# Tuning a minibinder against a bacterial CENP-V/GFA domain protein

The target, a bacterial CENP-V/GFA domain-containing protein: MELKCHCGNVSLELSSIPEEVGECNCSICRRYAAAWAYFSTEQVTINFNEKTEFYCWGDKEVEFHRCNLCGCLTHYITTEKCSEDILAINMRMAENEVLSSIPVRKINGASR

The starting minibinder, 63 residues long: GLEDFMVEGFLRAHNAPTREERKAEMARLVRELKAAGLTSKQIFLSREALRRAGRIPNDFHIN

Predicted structure:
């Protein structure tokens, strides 16, 4: 499946529709209203005409990437400071019918 | 075996009382799994399989 930011600058290619999406209640995820599908970085191809911008703070373990043109939150990646190698795709970029068909997993990130 | 070792490690990290202790437990586990020959992709896929199988909590999270 292919996901694009609103303006089309950033596209992400997934091999299949995710079987679930995670909704995390931590401070940053709550503000983004993101719906995360989690992958190893090798499982996703990311293309862009203009490089994404990102937000990274605190322990600097995670970079939250957005289209530098339209501002859509597209994905986050873990940095070398994080022990795991994770790529999370914001499924809010999917068509409404597709996203609504995917089971939601609630993640209690706020308690961490 | 390896599966039980992974489950125990993920549970230690998940149940750690502070964010800093959780990070340390995850770093230790990942280091041990890599020393045993697993790649980052294999570790991620194994964790997701264990979570979906109910061997670790469904709300398991890296941060």
């Amino acid at each position: 499946m292919e996901l694009k930011c609103h303006c089309g600058n950033v596209s992400l290619e997934l091999s299949s529709i995710p079987e679930e999406v995670g909704e995390c209640n931590c401070s940053i995820c709550r503000r983004y209203a993101a719906a995360w599908a989690y992958f190893s970085t090798e499982q996703v191809t990311i293309n862009f005409n203009e490089k994404t911008e990102f937000y990274c703070w605190g322990d600097k373990e995670v970079e939250f990437h957005r289209c530098n043109l339209c501002g859509c939150l597209t994905h986050y990646i873990t940095t070398e400071k994080c022990s795991e190698d994770i790529l999370a795709i914001n499924m809010r970029m999917a068509e409404n019918e597709v996203l609504s068909s995917i089971p939601v997993r609630k993640i209690n990130g706020a308690s961490r | 075996g390896l599966e039980d070792f992974m489950v125990e490690g993920f549970l230690r990290a998940h149940n750690a009382p502070t964010r800093e202790e959780r990070k340390a437990e995850m770093a230790r586990l990942v280091r041990e799994l890599k020393a045993a020959g697993l790649t980052s992709k294999q570790i991620f896929l194994s964790r997701e399989a264990l979570r979906r199988a109910g061997r670790i909590p469904n709300d398991f999270h890296i941060n």

The site combines strand residues of the target, including Tyr38, Phe39, Ile86 and Arg105, with loops carrying Glu20, Asp59, Glu84 and Arg112. The binder meets it mainly through its second and third helices and its C-terminal tail.

The structures and binding effects described here are plausible, but they are computed, not measured. Every change is in the binder, and each variant is compared with its parent, the best design so far.

## Ser40 to Tyr, Lys41 to Thr, Glu48 to Asn

Is there any binding penalty from these changes?

Prediction: Yes, a penalty.

The binder adopts a different pose. In its third helix, position 40 moves from target Asp85 to the Tyr38 patch, position 41 trades target Ser40 and Glu42 for Glu20 and Tyr38, and position 48 leaves target Glu20 for Ile107. No single change can be blamed.

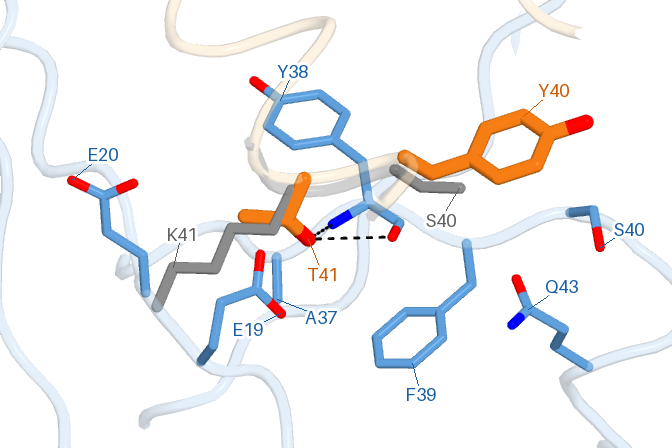
Lys41 to Thr and Ser40 to Tyr near target Glu20, Tyr38 and Phe39, with the old binder laid onto the new pose (old side chains gray, new orange, target blue). In every panel, a dashed line is a polar contact in that particular model; some don't hold up in repeat predictions, and the text doesn't count them.

## His14 to Phe, Phe44 to Asp, Arg52 to Asp

Suppose these changes were present. Would the design bind more poorly?

Prediction: Yes, far more poorly.

No reliable pose emerges. In the parent, His14 hydrogen-bonds to target Arg112, Phe44 rests on target Tyr38, Phe39, Ser40 and Ile86, and Arg52 pairs with target Glu20. Aspartate probably suits neither the greasy patch nor the acidic partner.

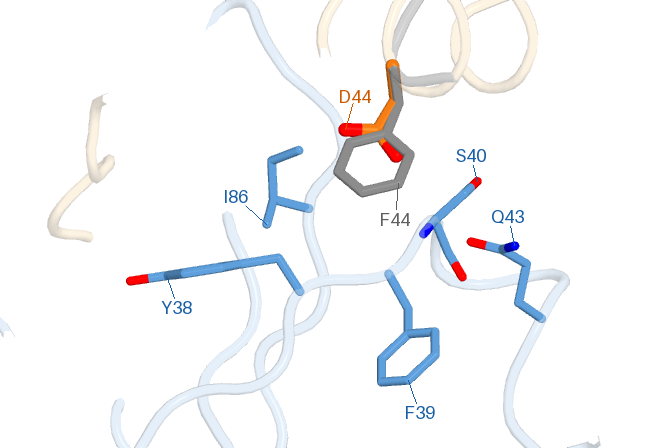
Phe44 to Asp, overlaid on the parent's pose, near target Tyr38, Phe39 and Ile86.

## Arg22 to Glu, Ala27 to Leu, Phe60 to Met

Relative to the parent, would this trio raise or lower binding?

Prediction: Lower it, most likely.

In the second helix, Glu22 turns a like-charge encounter with target Arg112 into a salt bridge, while position 27 still only grazes target Ser83. The tail, however, loses position 60's backbone hydrogen bond to target Arg105 and His61's contact with target Ile107, which may outweigh the gain.

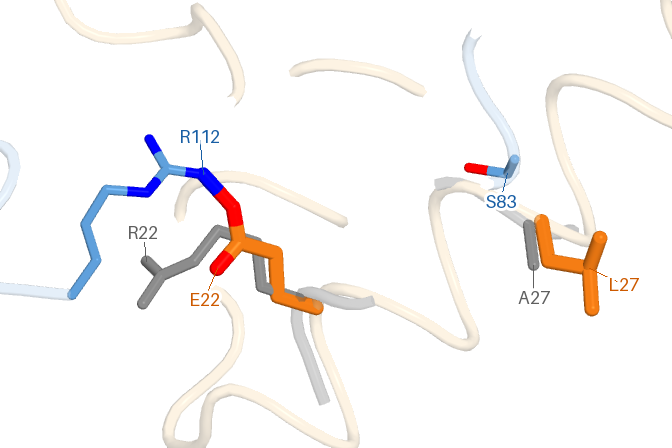
Arg22 to Glu and Ala27 to Leu, with target Ser83 and Arg112.

## Arg52 to Asn

If we swap Arg52 to Asn, does the binder hold on differently?

Prediction: Yes, its hold weakens.

The third helix loses a salt bridge to target Glu20. Short, neutral asparagine finds no lasting partner, suggesting that charge or reach matters here.

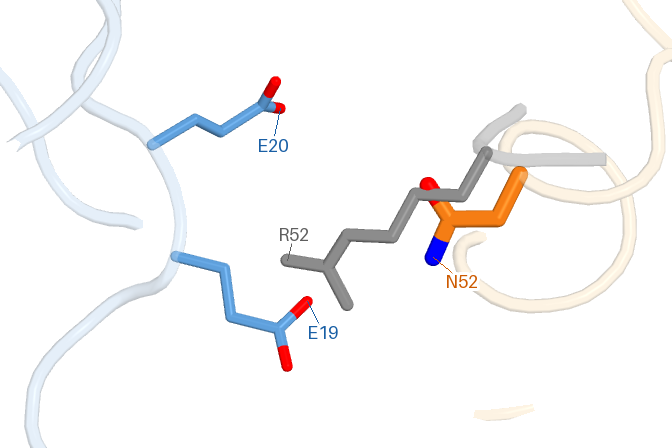
Arg52 to Asn beside target Glu19 and Glu20.

## Arg22 to Pro, Lys23 to Arg, Asp59 to Glu

Is this set positive, negative or null for affinity?

Prediction: Strongly negative, most likely.

The parent's Arg22 and Asp59 contact target Arg112, and its Lys23 pairs with the target's own Asp59. The variant cannot be placed reliably. Proline may disrupt the second helix, though its effect is not isolated.

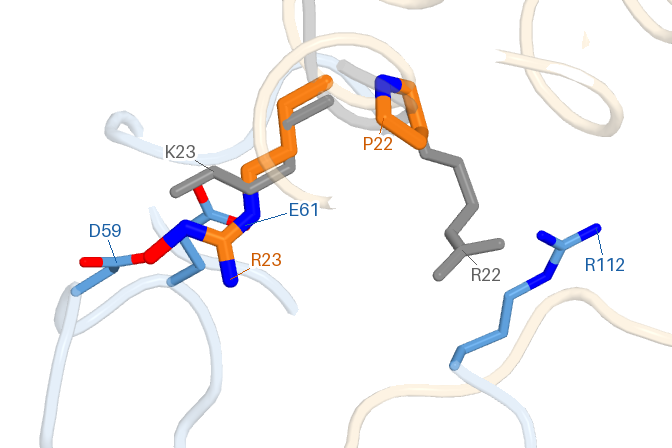
Lys23 to Arg and Arg22 to Pro, with target Asp59, Glu61 and Arg112.

## Phe44 to Leu

Does Phe44 to Leu cost any binding?

Prediction: Yes, it does.

The ring spans target Tyr38, Phe39, Ser40 and Ile86, whereas leucine keeps only Phe39. Being hydrophobic is apparently not enough to cover this broad patch.

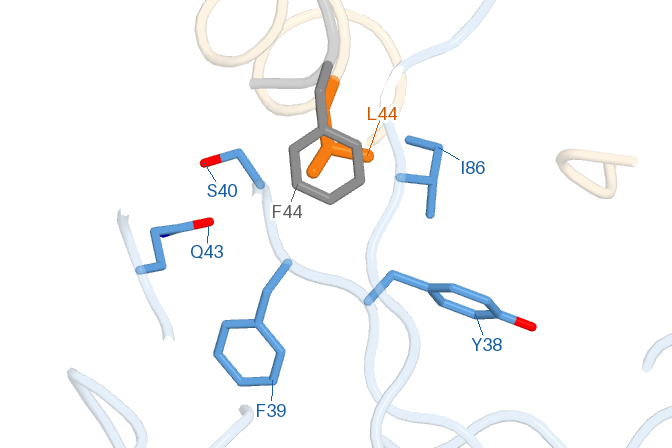
Phe44 to Leu near target Tyr38, Phe39 and Ile86.

## Arg51 to Met

Suppose we change Arg51 to Met. Is this a poorer binder?

Prediction: Yes, a poorer one.

From the third helix, Arg51 pairs with target Glu20 and lies against target Arg105. Methionine gives no dependable pose, perhaps because it offers length without charge.

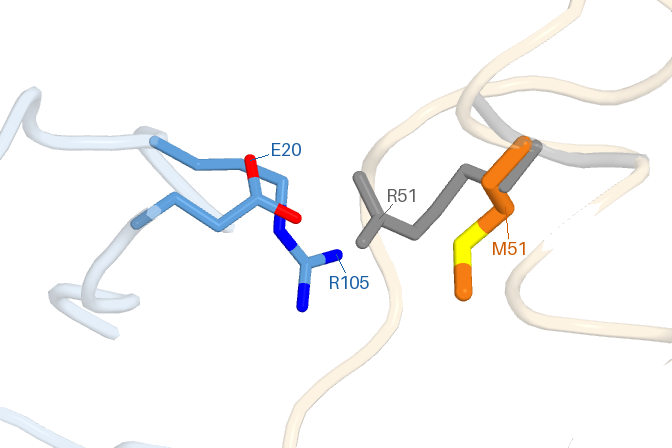
Arg51 to Met, overlaid on the parent's pose, with target Glu20 and Arg105.

## Glu48 to Ser

Would Glu48 to Ser raise or lower binding?

Prediction: Lower it sharply, most likely.

Glu48 sits near target Glu20, so removing a like charge looks helpful on paper. Yet no convincing pose remains, and the contacts do not explain why.

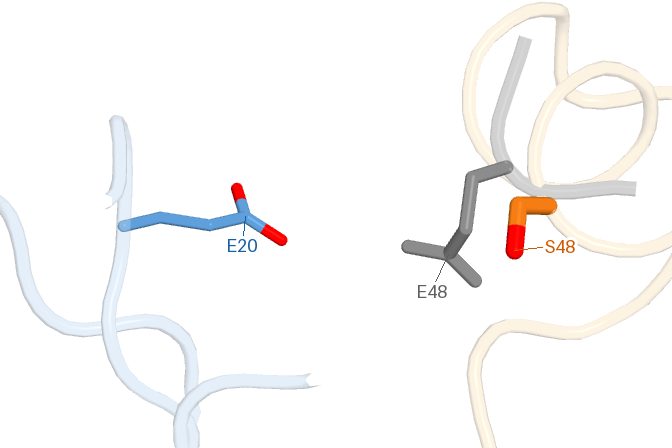
Glu48 to Ser beside target Glu20.

## Lys41 to Arg

With Lys41 to Arg, does the binder's grip change?

Prediction: Yes, it loosens.

Lysine lies against target Ser40 and Glu42. Arginine gains a salt bridge to that glutamate but leaves the serine, which may be a poor trade.

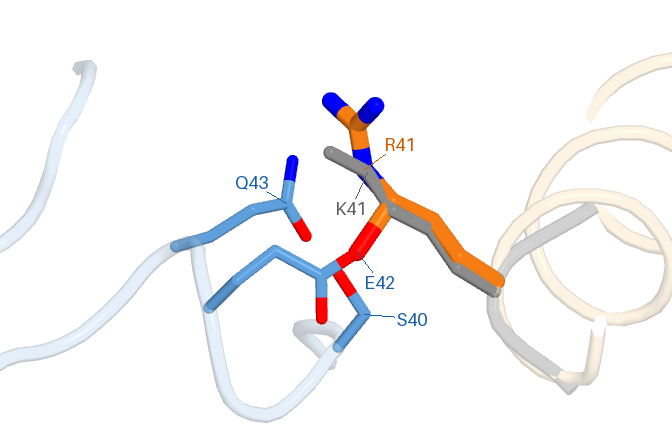
Lys41 to Arg with target Ser40, Glu42 and Gln43.

## Ser40 to Asn, Arg47 to Lys, Ile62 to Pro

How does this combination rate for affinity: positive, negative or null?

Prediction: Positive, most likely.

Asn40 keeps the contact with target Asp85, and Lys47 the salt bridge to target Glu84. In the tail, position 62 moves from target Tyr76, Glu84 and Ile86 to Tyr38 and Ile107. Binder Arg22 and Lys23 gain salt bridges to target Glu84 and Glu61, respectively. Proline may stiffen the tail, but the credit cannot be divided. All three changes carry forward in the new parent.

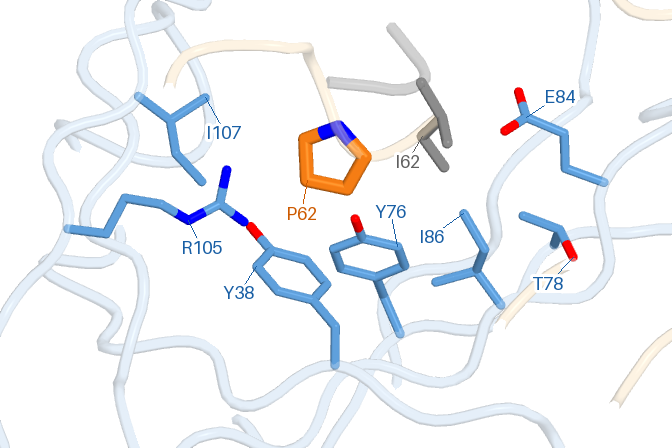
Ile62 to Pro among target Tyr38, Tyr76, Glu84, Ile86 and Ile107.

## Phe44 to Met, Leu45 to Ser, His61 to Val

Any binding penalty from these three?

Prediction: Yes, a large one.

Met44 misses target Ile86, Ser45 loses a faint contact with target Gln43, and position 61 leaves target Ile107 and Arg112 for Cys26 and Gly109. The pose shifts, and binder Asn58 and Phe60 lose their backbone hydrogen bonds to target Arg105. New tail contacts apparently fail to compensate.

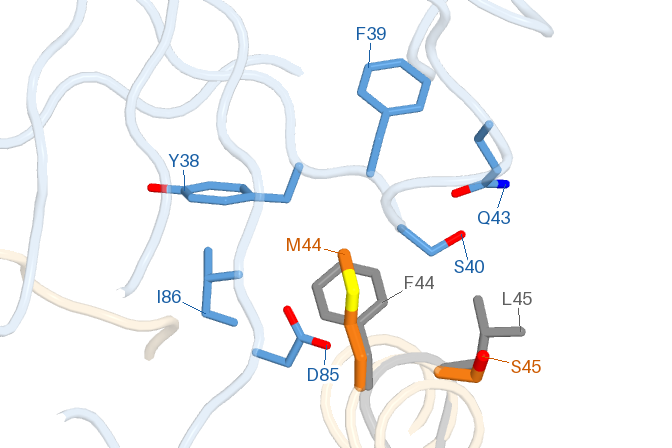
Phe44 to Met and Leu45 to Ser near target Tyr38, Gln43 and Ile86.

## Asn63 to Tyr

Suppose the binder carried Asn63 to Tyr. Would it bind worse?

Prediction: No, better.

The terminal residue gives up a hydrogen bond to target Tyr76 but still lies against it, and now reaches target Val62. Its backbone bond to target Arg112 stays, although binder Lys23 loses its salt bridge to target Glu61. The ring's broader packing probably explains the gain. This variant becomes the parent.

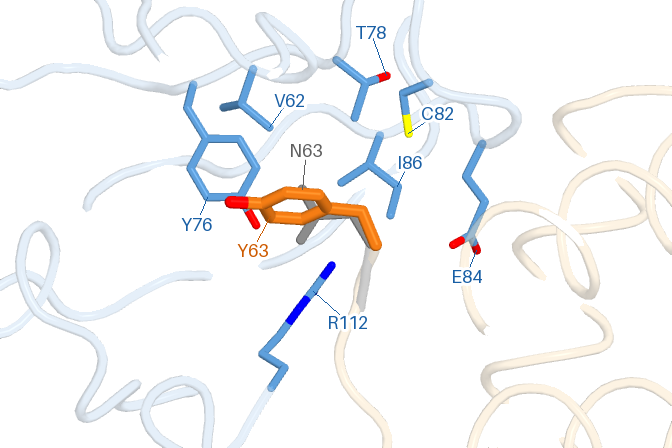
Asn63 to Tyr with target Val62, Tyr76 and Arg112.

## Arg51 to Lys

Against this parent, would Arg51 to Lys raise or lower binding?

Prediction: Lower it greatly, most likely.

Lysine keeps the charge but holds neither target Glu20 nor Arg105, and tail hydrogen bonds from Phe60 and His61 disappear. Arginine's reach and flat tip seem to matter.

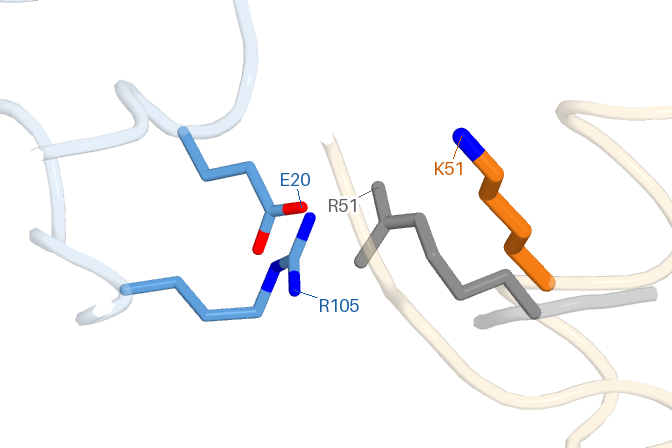
Arg51 to Lys beside target Glu20 and Arg105.

## His61 to Leu

If we swap His61 to Leu, is the hold any different?

Prediction: Not really.

Leucine stays against target Arg112 but loses the hydrogen bond to it and the contact with target Ile107. Binder Asn58 settles against target Arg105, perhaps compensating. The parent keeps histidine.

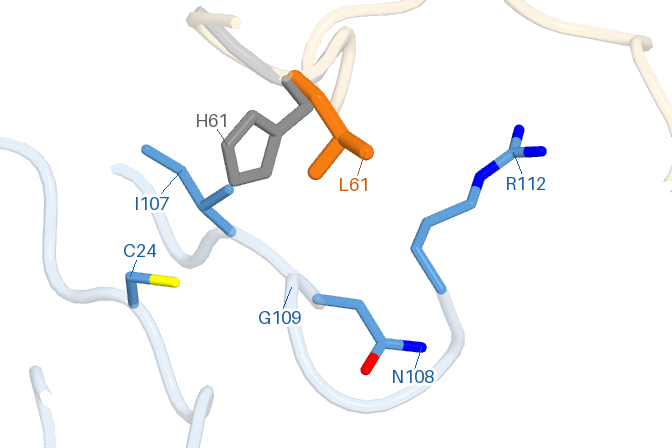
His61 to Leu near target Ile107 and Arg112.

## Val30 to Glu, Asn58 to Trp, His61 to Asp

Are these changes positive, negative or null for affinity?

Prediction: Strongly negative, most likely.

In the parent, Val30 touches target Ser83, Asn58 bonds to target Arg105, and His61 meets target Ile107 and Arg112. The variant has no trustworthy pose, possibly because the added charges or bulk fit badly.

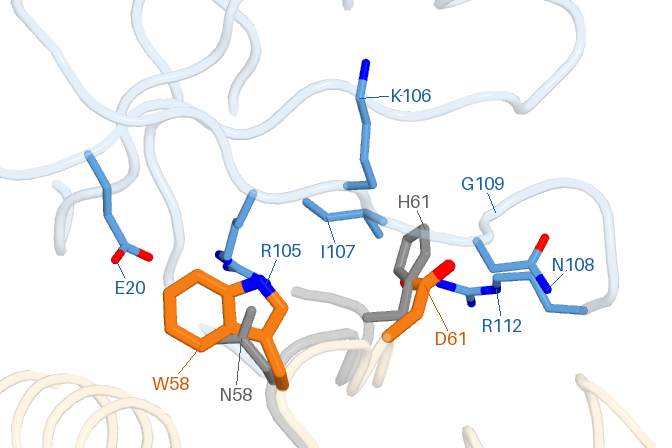
His61 to Asp and Asn58 to Trp, overlaid on the parent's pose, near target Arg105, Ile107 and Arg112.

## Ala27 to Leu, Arg51 to Gln, Asp59 to Gly

Does this set carry a binding penalty?

Prediction: Yes, a heavy one.

No clear pose emerges. Binder Ala27 and Asp59 only brush the target in the parent, so losing Arg51's salt bridge to target Glu20 is a natural suspect. Glycine could also loosen the tail.

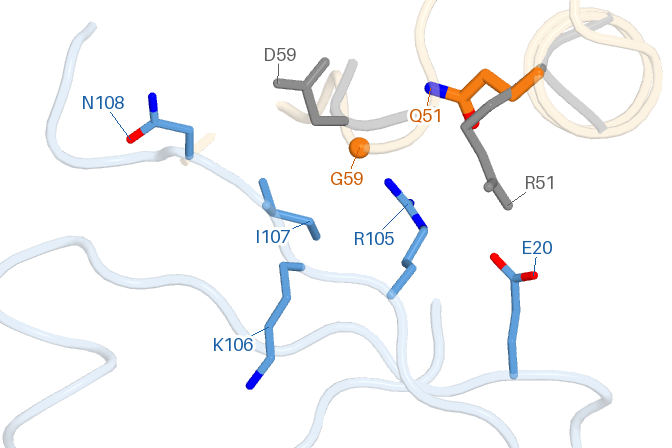
Asp59 to Gly and Arg51 to Gln, overlaid on the parent's pose, near target Glu20 and Arg105.

## Phe44 to Gln

Suppose we change Phe44 to Gln. Would binding suffer?

Prediction: Yes, severely.

Glutamine leaves target Tyr38, Phe39 and Ser40 to hydrogen-bond with target Glu84. A polar bond appears to be a poor substitute for aromatic packing.

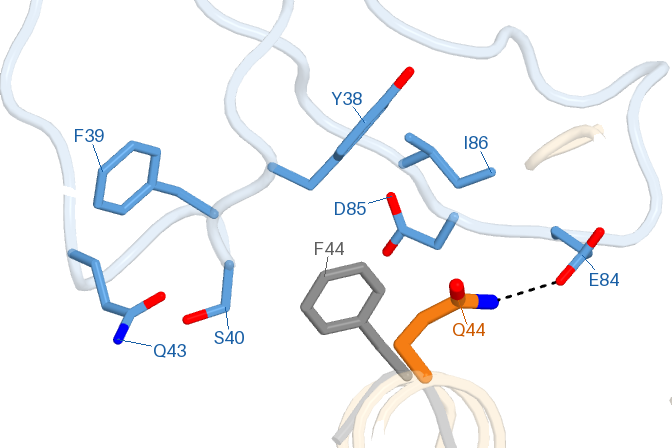
Phe44 to Gln with target Tyr38, Phe39 and Glu84.

## Arg52 to Lys

Should we expect Arg52 to Lys to raise or lower binding?

Prediction: Raise it, most likely.

In this parent, Arg52 pairs with target Glu19, and lysine preserves that salt bridge. Binder Asn58 gains packing against target Arg105, but the contacts otherwise say little about the improvement. The change is kept.

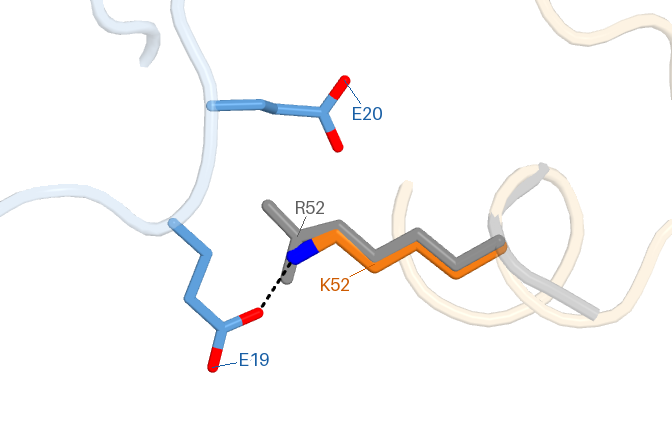
Arg52 to Lys beside target Glu19 and Glu20.

## The resulting design

The best design overall: GLEDFMVEGFLRAHNAPTREERKAEMARLVRELKAAGLTNKQIFLSKEALRKAGRIPNDFHPY

It carries Ser40 to Asn, Arg47 to Lys, Arg52 to Lys, Ile62 to Pro and Asn63 to Tyr. Its interface is confidently modelled, and it is predicted to bind far better than the starting design.

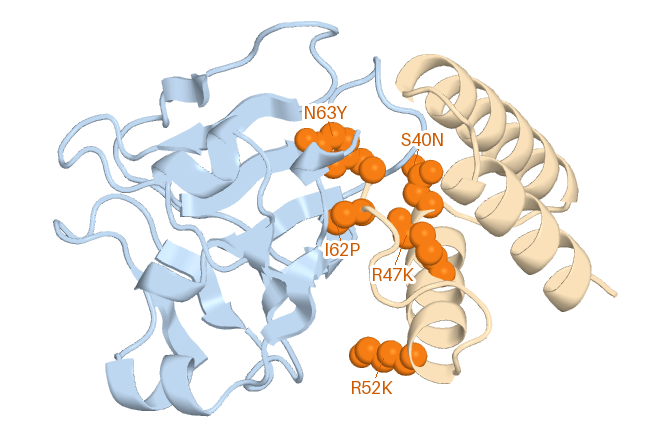
The final complex, with the target pale blue, the binder pale orange and changed side chains as orange spheres.

## What this target wants

In the binder's third helix, the predictions favor an aromatic Phe44 on the target's Tyr38 and Phe39 patch, and specifically arginine at 51 for target Glu20. Around these they favor Lys41, Glu48 and positive side chains at 47 and 52, facing target Glu84 and Glu19. In the second helix, Arg19, Arg22 and Lys23 complement the target's acidic loops.

The favored tail keeps its backbone hydrogen bonds to target Arg105, places Pro62 against target Tyr38 and Ile107, and ends with a tyrosine against target Val62 and Tyr76. Binder position 61 accepts histidine or leucine.

The predictions argue against smaller or polar residues at 44, replacing Arg51 even with lysine, and removing the charge at 48 or 52. Proline in the second helix is also suspect, and an added salt bridge is no guarantee of better predicted binding.